Biochemist: The target is a DUF5666 domain-containing protein from Planctomycetota, possibly a single domain of it: MPLPIAGEVEVTVTGSAPVSIHGDLYADLSVMVPGDEASTRTRVPVHVLPVGADGKHHLPGPGDRLVLRVLLGQVDGVRTPD

The starting design is an antibody Fv: VH: DVQLQESGPSLVKPSQTLSLTCSVTGDSVTKNMWSWIRKFPGNRLEYMGYVAFNGSAVYNPSLKSRISITRDTSKNQYYLDLNSVTTEDTATYYCANTRLDYWGQGTLVTVSA VL: DIVLTQSPATLSVTPGNSVSLSCRASQSIWDSLHWYQQKSHESPRLLIKYSSELESGIPSRFRGRGRGTRFRLSINSVETEDFGMYFCQQHLEQLRTFGGGTKLEIK

Structure prediction before any mutation:
């Protein structure tokens, strides 16, 4: 299933790419929801990505699990799963 | 804890198909993505590809016409098939999760006439 | 393809001394670089995630740094158990690539 219009969804990253738009940093993520047939692409601001133990935001990589918060069809928050 | 164990032949003749099994314990093969990696003599590592939890696979383009990665959910196993091998395919083969934080012990496969 | 170039190929050190290993990426990968250790007859062991994040259970004498295209792994006060191969790995694209490795050996 593609990303919901609103709510939280757990995904697994298959790849990511950094993007800079007018000086603002984003990650273009390819993700899969368990049970879905195809990956979905979404763009998230880097500042909402989880912070590691070193205090820096990471570009997530293949196999990483995330919980995406979606509002109005856009990702506006990211956390690691419990 | 997740544990991975490779099994299969240690010797394969040129032109044959190299077939390996990875047995997964401590996780379901359907709830993760699973990879094959090989290490050549001389310590070069090559990422071969992975199978996703929906059963689709992604392959290294250098191997695309020769490689198949599949799984059997009832046995909790996934597999590597590499066709038309040559001596250049001699390597230690590893199974791993796709994050590459859990690895099997590795199995040496020698391709020799 | 993202190519990772490690140097030096071999590094000889007396236990107790400190060393630094280099990994250079052919294009910016931000901090999406992992470091692995592989000792003789063992599988690779993840040491450092995302350039500088120490994996659980790894001794604090291991430190990573770098962002973009240039990365380093440092080992303060090398212990005899640290000898072996070290690989960097980019963790950005779905088809991962590894550096050619640095062999850490006793001087």
């Amino acid at each position: 299933m593609p990303l919901p219009i609103a709510g939280e969804v757990e995904v697994t990253v298959t790849g990511s790419a950094p993007v800079s738009i007018h000086g603002d940093l984003y990650a273009d993520l390819s993700v899969m929801v368990p049970g879905d047939e195809a990956s979905t692409r979404t763009r998230v601001p880097v500042h909402v990505l989880p912070v590691g133990a070193d205090g820096k935001h990471h570009l997530p990589g293949p196999g990483d699990r995330l919980v995406l918060r979606v509002l109005l069809g856009q990702v506006d928050g990211v956390r690691t799963p419990d | 804890d997740v544990q991975l164990q490779e099994s299969g032949p240690s010797l394969v003749k040129p032109s044959q198909t190299l077939s390996l099994t990875c047995s997964v314990t401590g996780d379901s093969v359907t709830k993760n993505m699973w990879s094959w990696i090989r290490k050549f003599p001389g310590n070069r590592l090559e990422y071969m590809g992975y199978v996703a939890f929906n059963g689709s696979a992604v392959y290294n383009p250098s191997l695309k016409s020769r490689i198949s990665i599949t799984r059997d959910t009832s046995k909790n196993q996934y597999y590597l098939d590499l066709n038309s091998v040559t001596t250049e395919d001699t390597a230690t083969y590893y199974c791993a999760n796709t994050r590459l934080d859990y690895w099997g012990q590795g199995t040496l496969v020698t391709v020799s006439a | 393809d993202i190519v990772l170039t490690q140097s030096p190929a071999t590094l000889s050190v007396t236990p107790g001394n400190s060393v630094s290993l280099s990994c250079r990426a052919s294009q910016s990968i931000w901090d999406s670089l992992h470091w692995y250790q592989q000792k003789s007859h063992e599988s690779p062991r993840l040491l450092i995630k995302y350039s500088s994040e120490l994996e659980s259970g790894i001794p604090s004498r291991f430190r990573g740094r770098g962002r973009g295209t240039r990365f380093r792994l440092s080992i303060n006060s090398v212990e005899t158990e640290d000898f072996g191969m070290y690989f960097c790995q980019q963790h950005l694209e779905q088809l991962r690539t590894f550096g050619g490795g640095t062999k850490l050996e006793i001087k």

How does it sit on the target?

Structural biologist: These structures and outcomes are all computed predictions, not measurements. Numbering is sequential along each chain, and binder residues are marked VH or VL.

VL W30 lies against the target's hydrophobic L25, V46 and L59. All three VL CDRs, along with CDR-H3, meet the target stretch from A53 to D64, which is mostly loop. VH M33 and F53 rest on target strands.

Biochemist: Say whether VH F53S raises predicted binding.

Structural biologist: It doesn't; predicted binding is flat. In CDR-H2, phenylalanine packs against target T12 and M32, while serine only grazes M32. The ring seems dispensable, but the starting design remains the baseline.

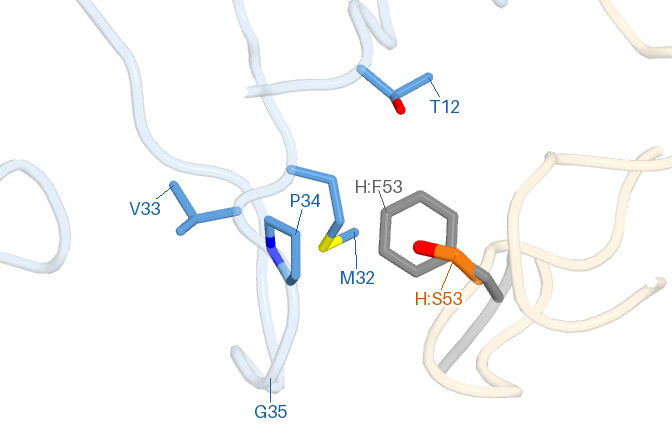
VH F53S is shown near target T12 and M32, with the old side chain gray, the new one orange and target residues blue. In every panel, a dashed line is a polar contact in that particular model; the text follows the consensus of the predictions, so the two can differ.

Biochemist: Does VL D31N improve binding, or is it a liability?

Structural biologist: It improves predicted binding, and this candidate becomes the baseline. The CDR-L1 aspartate hydrogen-bonds to target H58, whereas asparagine bonds to the backbone of H57 and L59. Its amide can donate hydrogen bonds, which probably suits this loop. VL S52 and E53 also gain contacts.

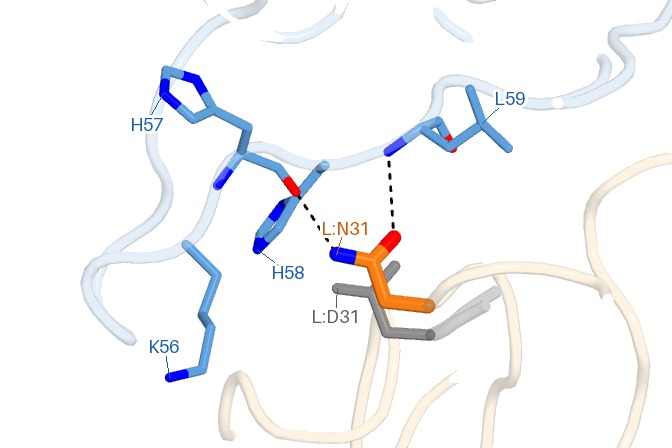
VL D31N is shown with target H57, H58 and L59.

Biochemist: Will VL E53D let the binder engage the target more strongly?

Structural biologist: No, about as strongly in the prediction, so the baseline stands. The shorter CDR-L2 side chain loses its packing and hydrogen bond with target A53. It still touches D54 and H58, and still puts negative charge beside D54.

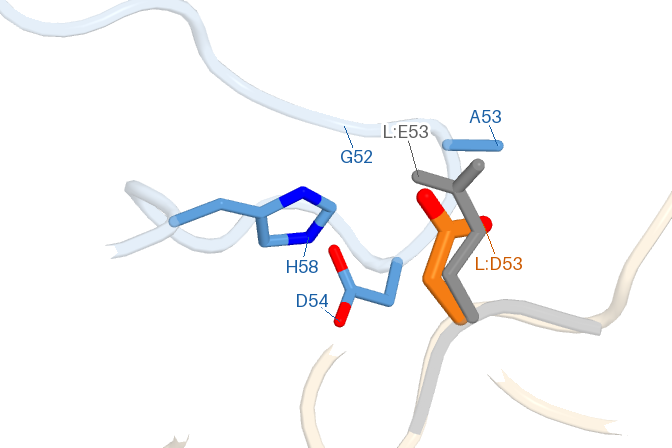
VL E53D is shown with target A53, D54 and H58.

Biochemist: Does VL S32V make a better or a worse binder?

Structural biologist: A far worse one, as modelled. This CDR-L1 serine hydrogen-bonds to the backbone of target L59. Valine offers only packing, and VL N31, E53 and H91 lose hydrogen bonds, though others form elsewhere. Its branched side chain may crowd the loop.

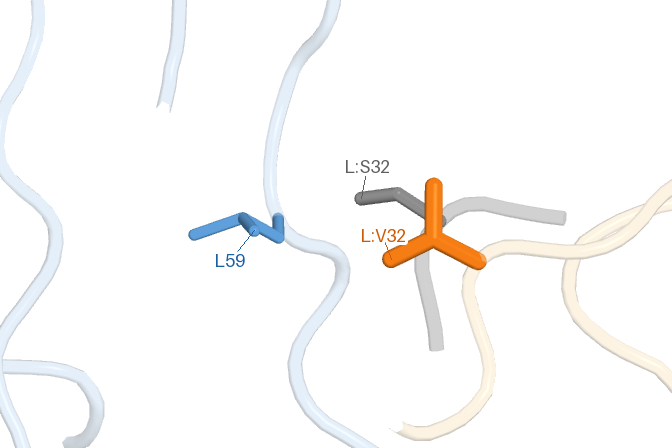
VL S32V is shown with target L59.

Biochemist: Say whether VH R99K raises binding.

Structural biologist: It doesn't; computed binding is level, and arginine stays. Lysine in CDR-H3 still touches target G63 but gives up the packing and salt bridge with D64, suggesting that this bridge is not essential.

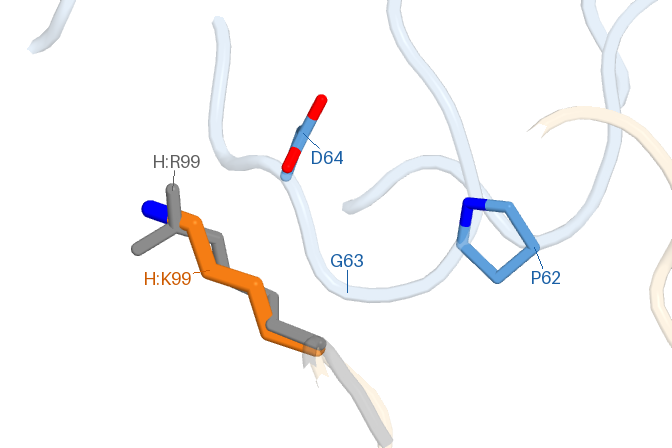
VH R99K is shown with target P62, G63 and D64.

Biochemist: Is VL Y50V an improvement or a liability?

Structural biologist: A predicted liability. Valine keeps this CDR-L2 position against target H58 but cannot make tyrosine's hydrogen bond to D64. VL N31 also loses its bonds to the target backbone, so tyrosine may support its neighbours.

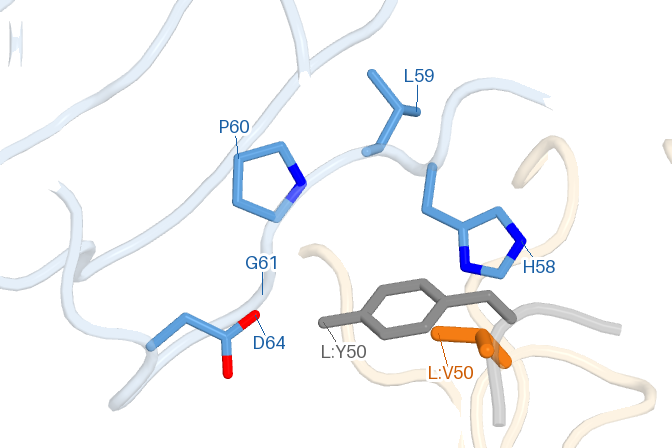
VL Y50V is shown with target H58 and D64.

Biochemist: Will VL Y50Q engage the target more strongly?

Structural biologist: No, less strongly, by prediction. Glutamine touches target H58 and bonds to the L59 backbone instead of D64, while VL N31 and S32 lose their own bonds to L59. Polarity alone apparently cannot replace tyrosine.

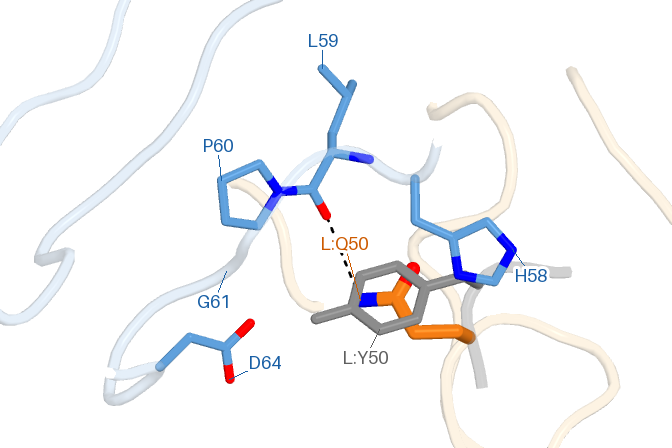
VL Y50Q is shown with target H58, L59 and D64.

Biochemist: Is the candidate with VL S32L a better or a worse binder?

Structural biologist: It is predicted to be far worse. Leucine trades serine's hydrogen bond for packing against target L59, and VL N31 loses its bonds to H57 and L59. New contacts from VL R67 to target K56 and H57 don't appear to compensate.

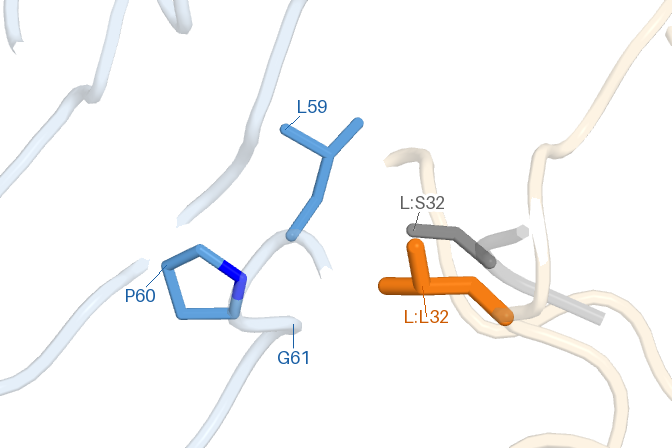
VL S32L is shown with target L59, P60 and G61.

Biochemist: Tell me whether VL L92V raises binding.

Structural biologist: It does in the prediction, and it joins VL D31N in the baseline. This CDR-L3 position keeps its backbone-to-backbone hydrogen bond with target S16 but sheds leucine's packing against S16, P18 and L59. VL S32 now packs against L59, and VL H91 against D64. The smaller residue may let its neighbours settle, though the contacts don't clearly explain the gain.

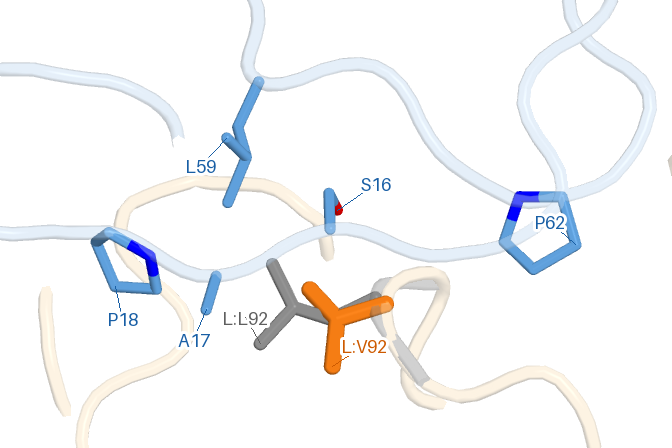
VL L92V is shown with target S16, P18 and L59.

Biochemist: Does VL S32G improve binding, or is it a liability?

Structural biologist: Neither; it's predicted to be neutral, so serine stays. Glycine loses the hydrogen bond and hardly reaches target L59. Small size therefore seems to matter more here than the hydroxyl.

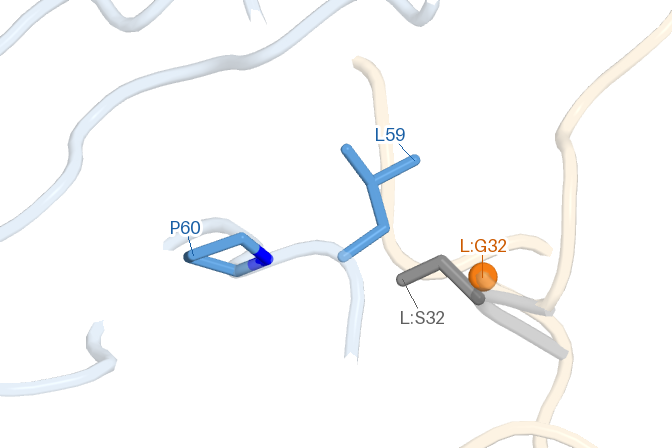
VL S32G is shown with target L59 and P60.

Biochemist: Will VL S52T let the binder hold on more strongly?

Structural biologist: No, about as strongly, as computed, and it isn't kept. Either hydroxyl in CDR-L2 hydrogen-bonds to target D54. Threonine adds packing there without evident benefit.

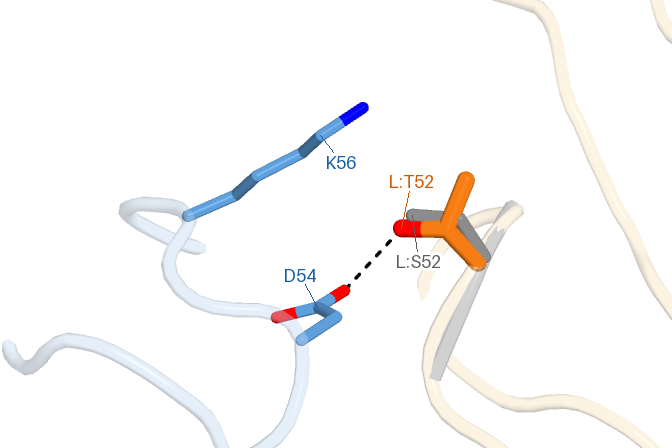
VL S52T is shown with target D54 and K56.

Biochemist: Does VL H91L turn this into a better or a worse binder?

Structural biologist: A far worse one, by prediction. The CDR-L3 histidine lies against target G61, P62 and D64 and hydrogen-bonds to D64. Leucine cannot form that bond and only brushes the loop, and VL V92 loses its backbone bond to S16.

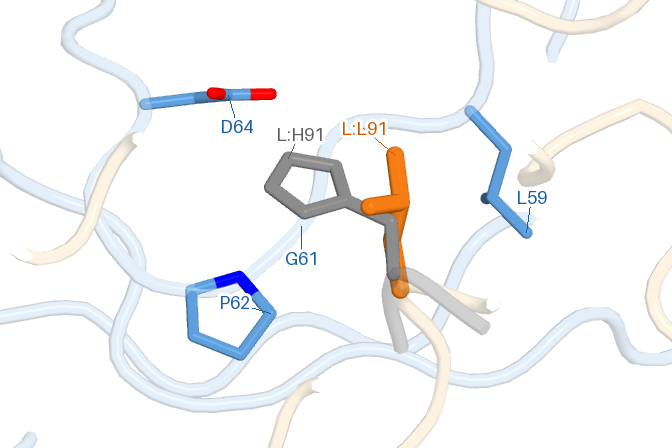
VL H91L is shown with target G61, P62 and D64.

Biochemist: Say whether VL S32L raises binding now that VL V92 is in place.

Structural biologist: It doesn't; predicted binding falls sharply. Leucine reaches target P18 as well as L59, but serine's hydrogen bond goes, as do those of VL N31, and VL W30 leaves L59. Bulk appears to disrupt CDR-L1 on either baseline.

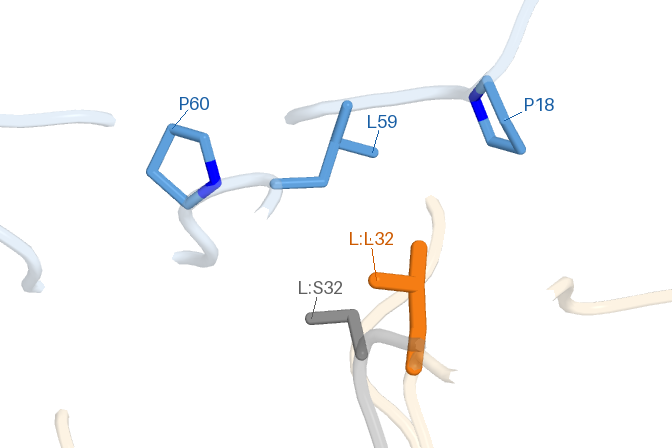
VL S32L is shown with target P18, L59 and P60.

Biochemist: Does VL H91R help binding, or is it a liability?

Structural biologist: It's a predicted liability. Arginine forms a salt bridge with target D64 and bonds to the P62 backbone, but loses histidine's packing against both. VL S32 also loses its bond to L59. Fit may count for more here than complementary charge.

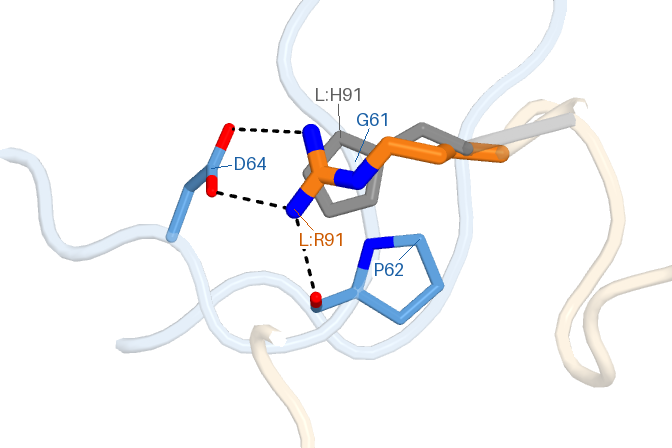
VL H91R is shown with target G61, P62 and D64.

Biochemist: Will VL Y50I let the binder engage more strongly?

Structural biologist: No, far less strongly, as modelled. Isoleucine touches target H58, but the hydrogen bond to D64 disappears, along with the bonds from VL N31 and the packing of VH R99 against D64. The contacts don't explain why the drop is larger than for valine.

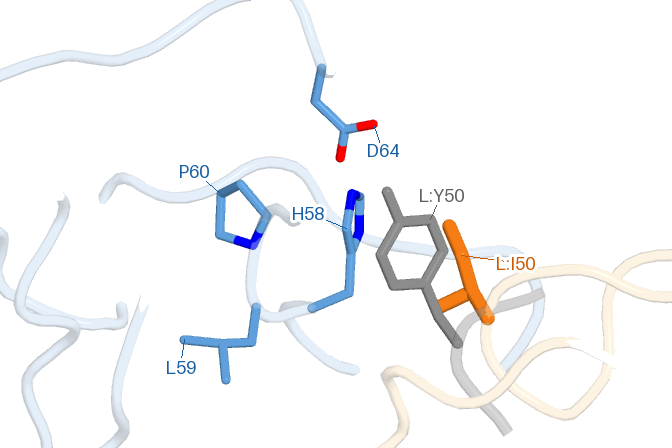
VL Y50I is shown with target H58, L59 and D64.

Biochemist: Which candidate is best overall?

Structural biologist: The one carrying the substitutions VL D31N and L92V. It is predicted to bind far better than the start, with a confidently modelled interface: VH: DVQLQESGPSLVKPSQTLSLTCSVTGDSVTKNMWSWIRKFPGNRLEYMGYVAFNGSAVYNPSLKSRISITRDTSKNQYYLDLNSVTTEDTATYYCANTRLDYWGQGTLVTVSA VL: DIVLTQSPATLSVTPGNSVSLSCRASQSIWNSLHWYQQKSHESPRLLIKYSSELESGIPSRFRGRGRGTRFRLSINSVETEDFGMYFCQQHVEQLRTFGGGTKLEIK

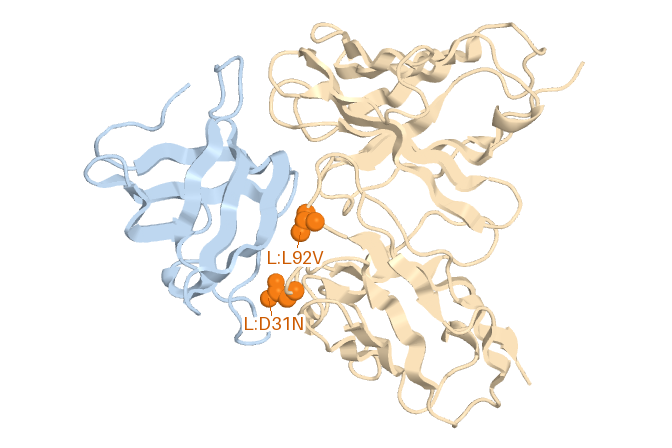
The final complex is shown with the target pale blue, the binder pale orange, and VL D31N and L92V as orange spheres.

Biochemist: What does this target want from a binder?

Structural biologist: The predictions favor a close, hydrogen-bonded fit along target H57 to D64. That means asparagine at VL 31 to meet the backbone, a small residue at VL 32, and VL Y50 and H91, whose rings combine packing with hydrogen bonds to D64. At VL 92, beside target S16, they prefer valine to leucine. VL W30 covers a hydrophobic patch, though no substitution tests it.

The substitutions at VH 53, VH 99, VL 52 and VL 53 make little predicted difference. The ones to avoid are valine or leucine at VL 32, aliphatic residues or glutamine at VL 50, and leucine or arginine at VL 91.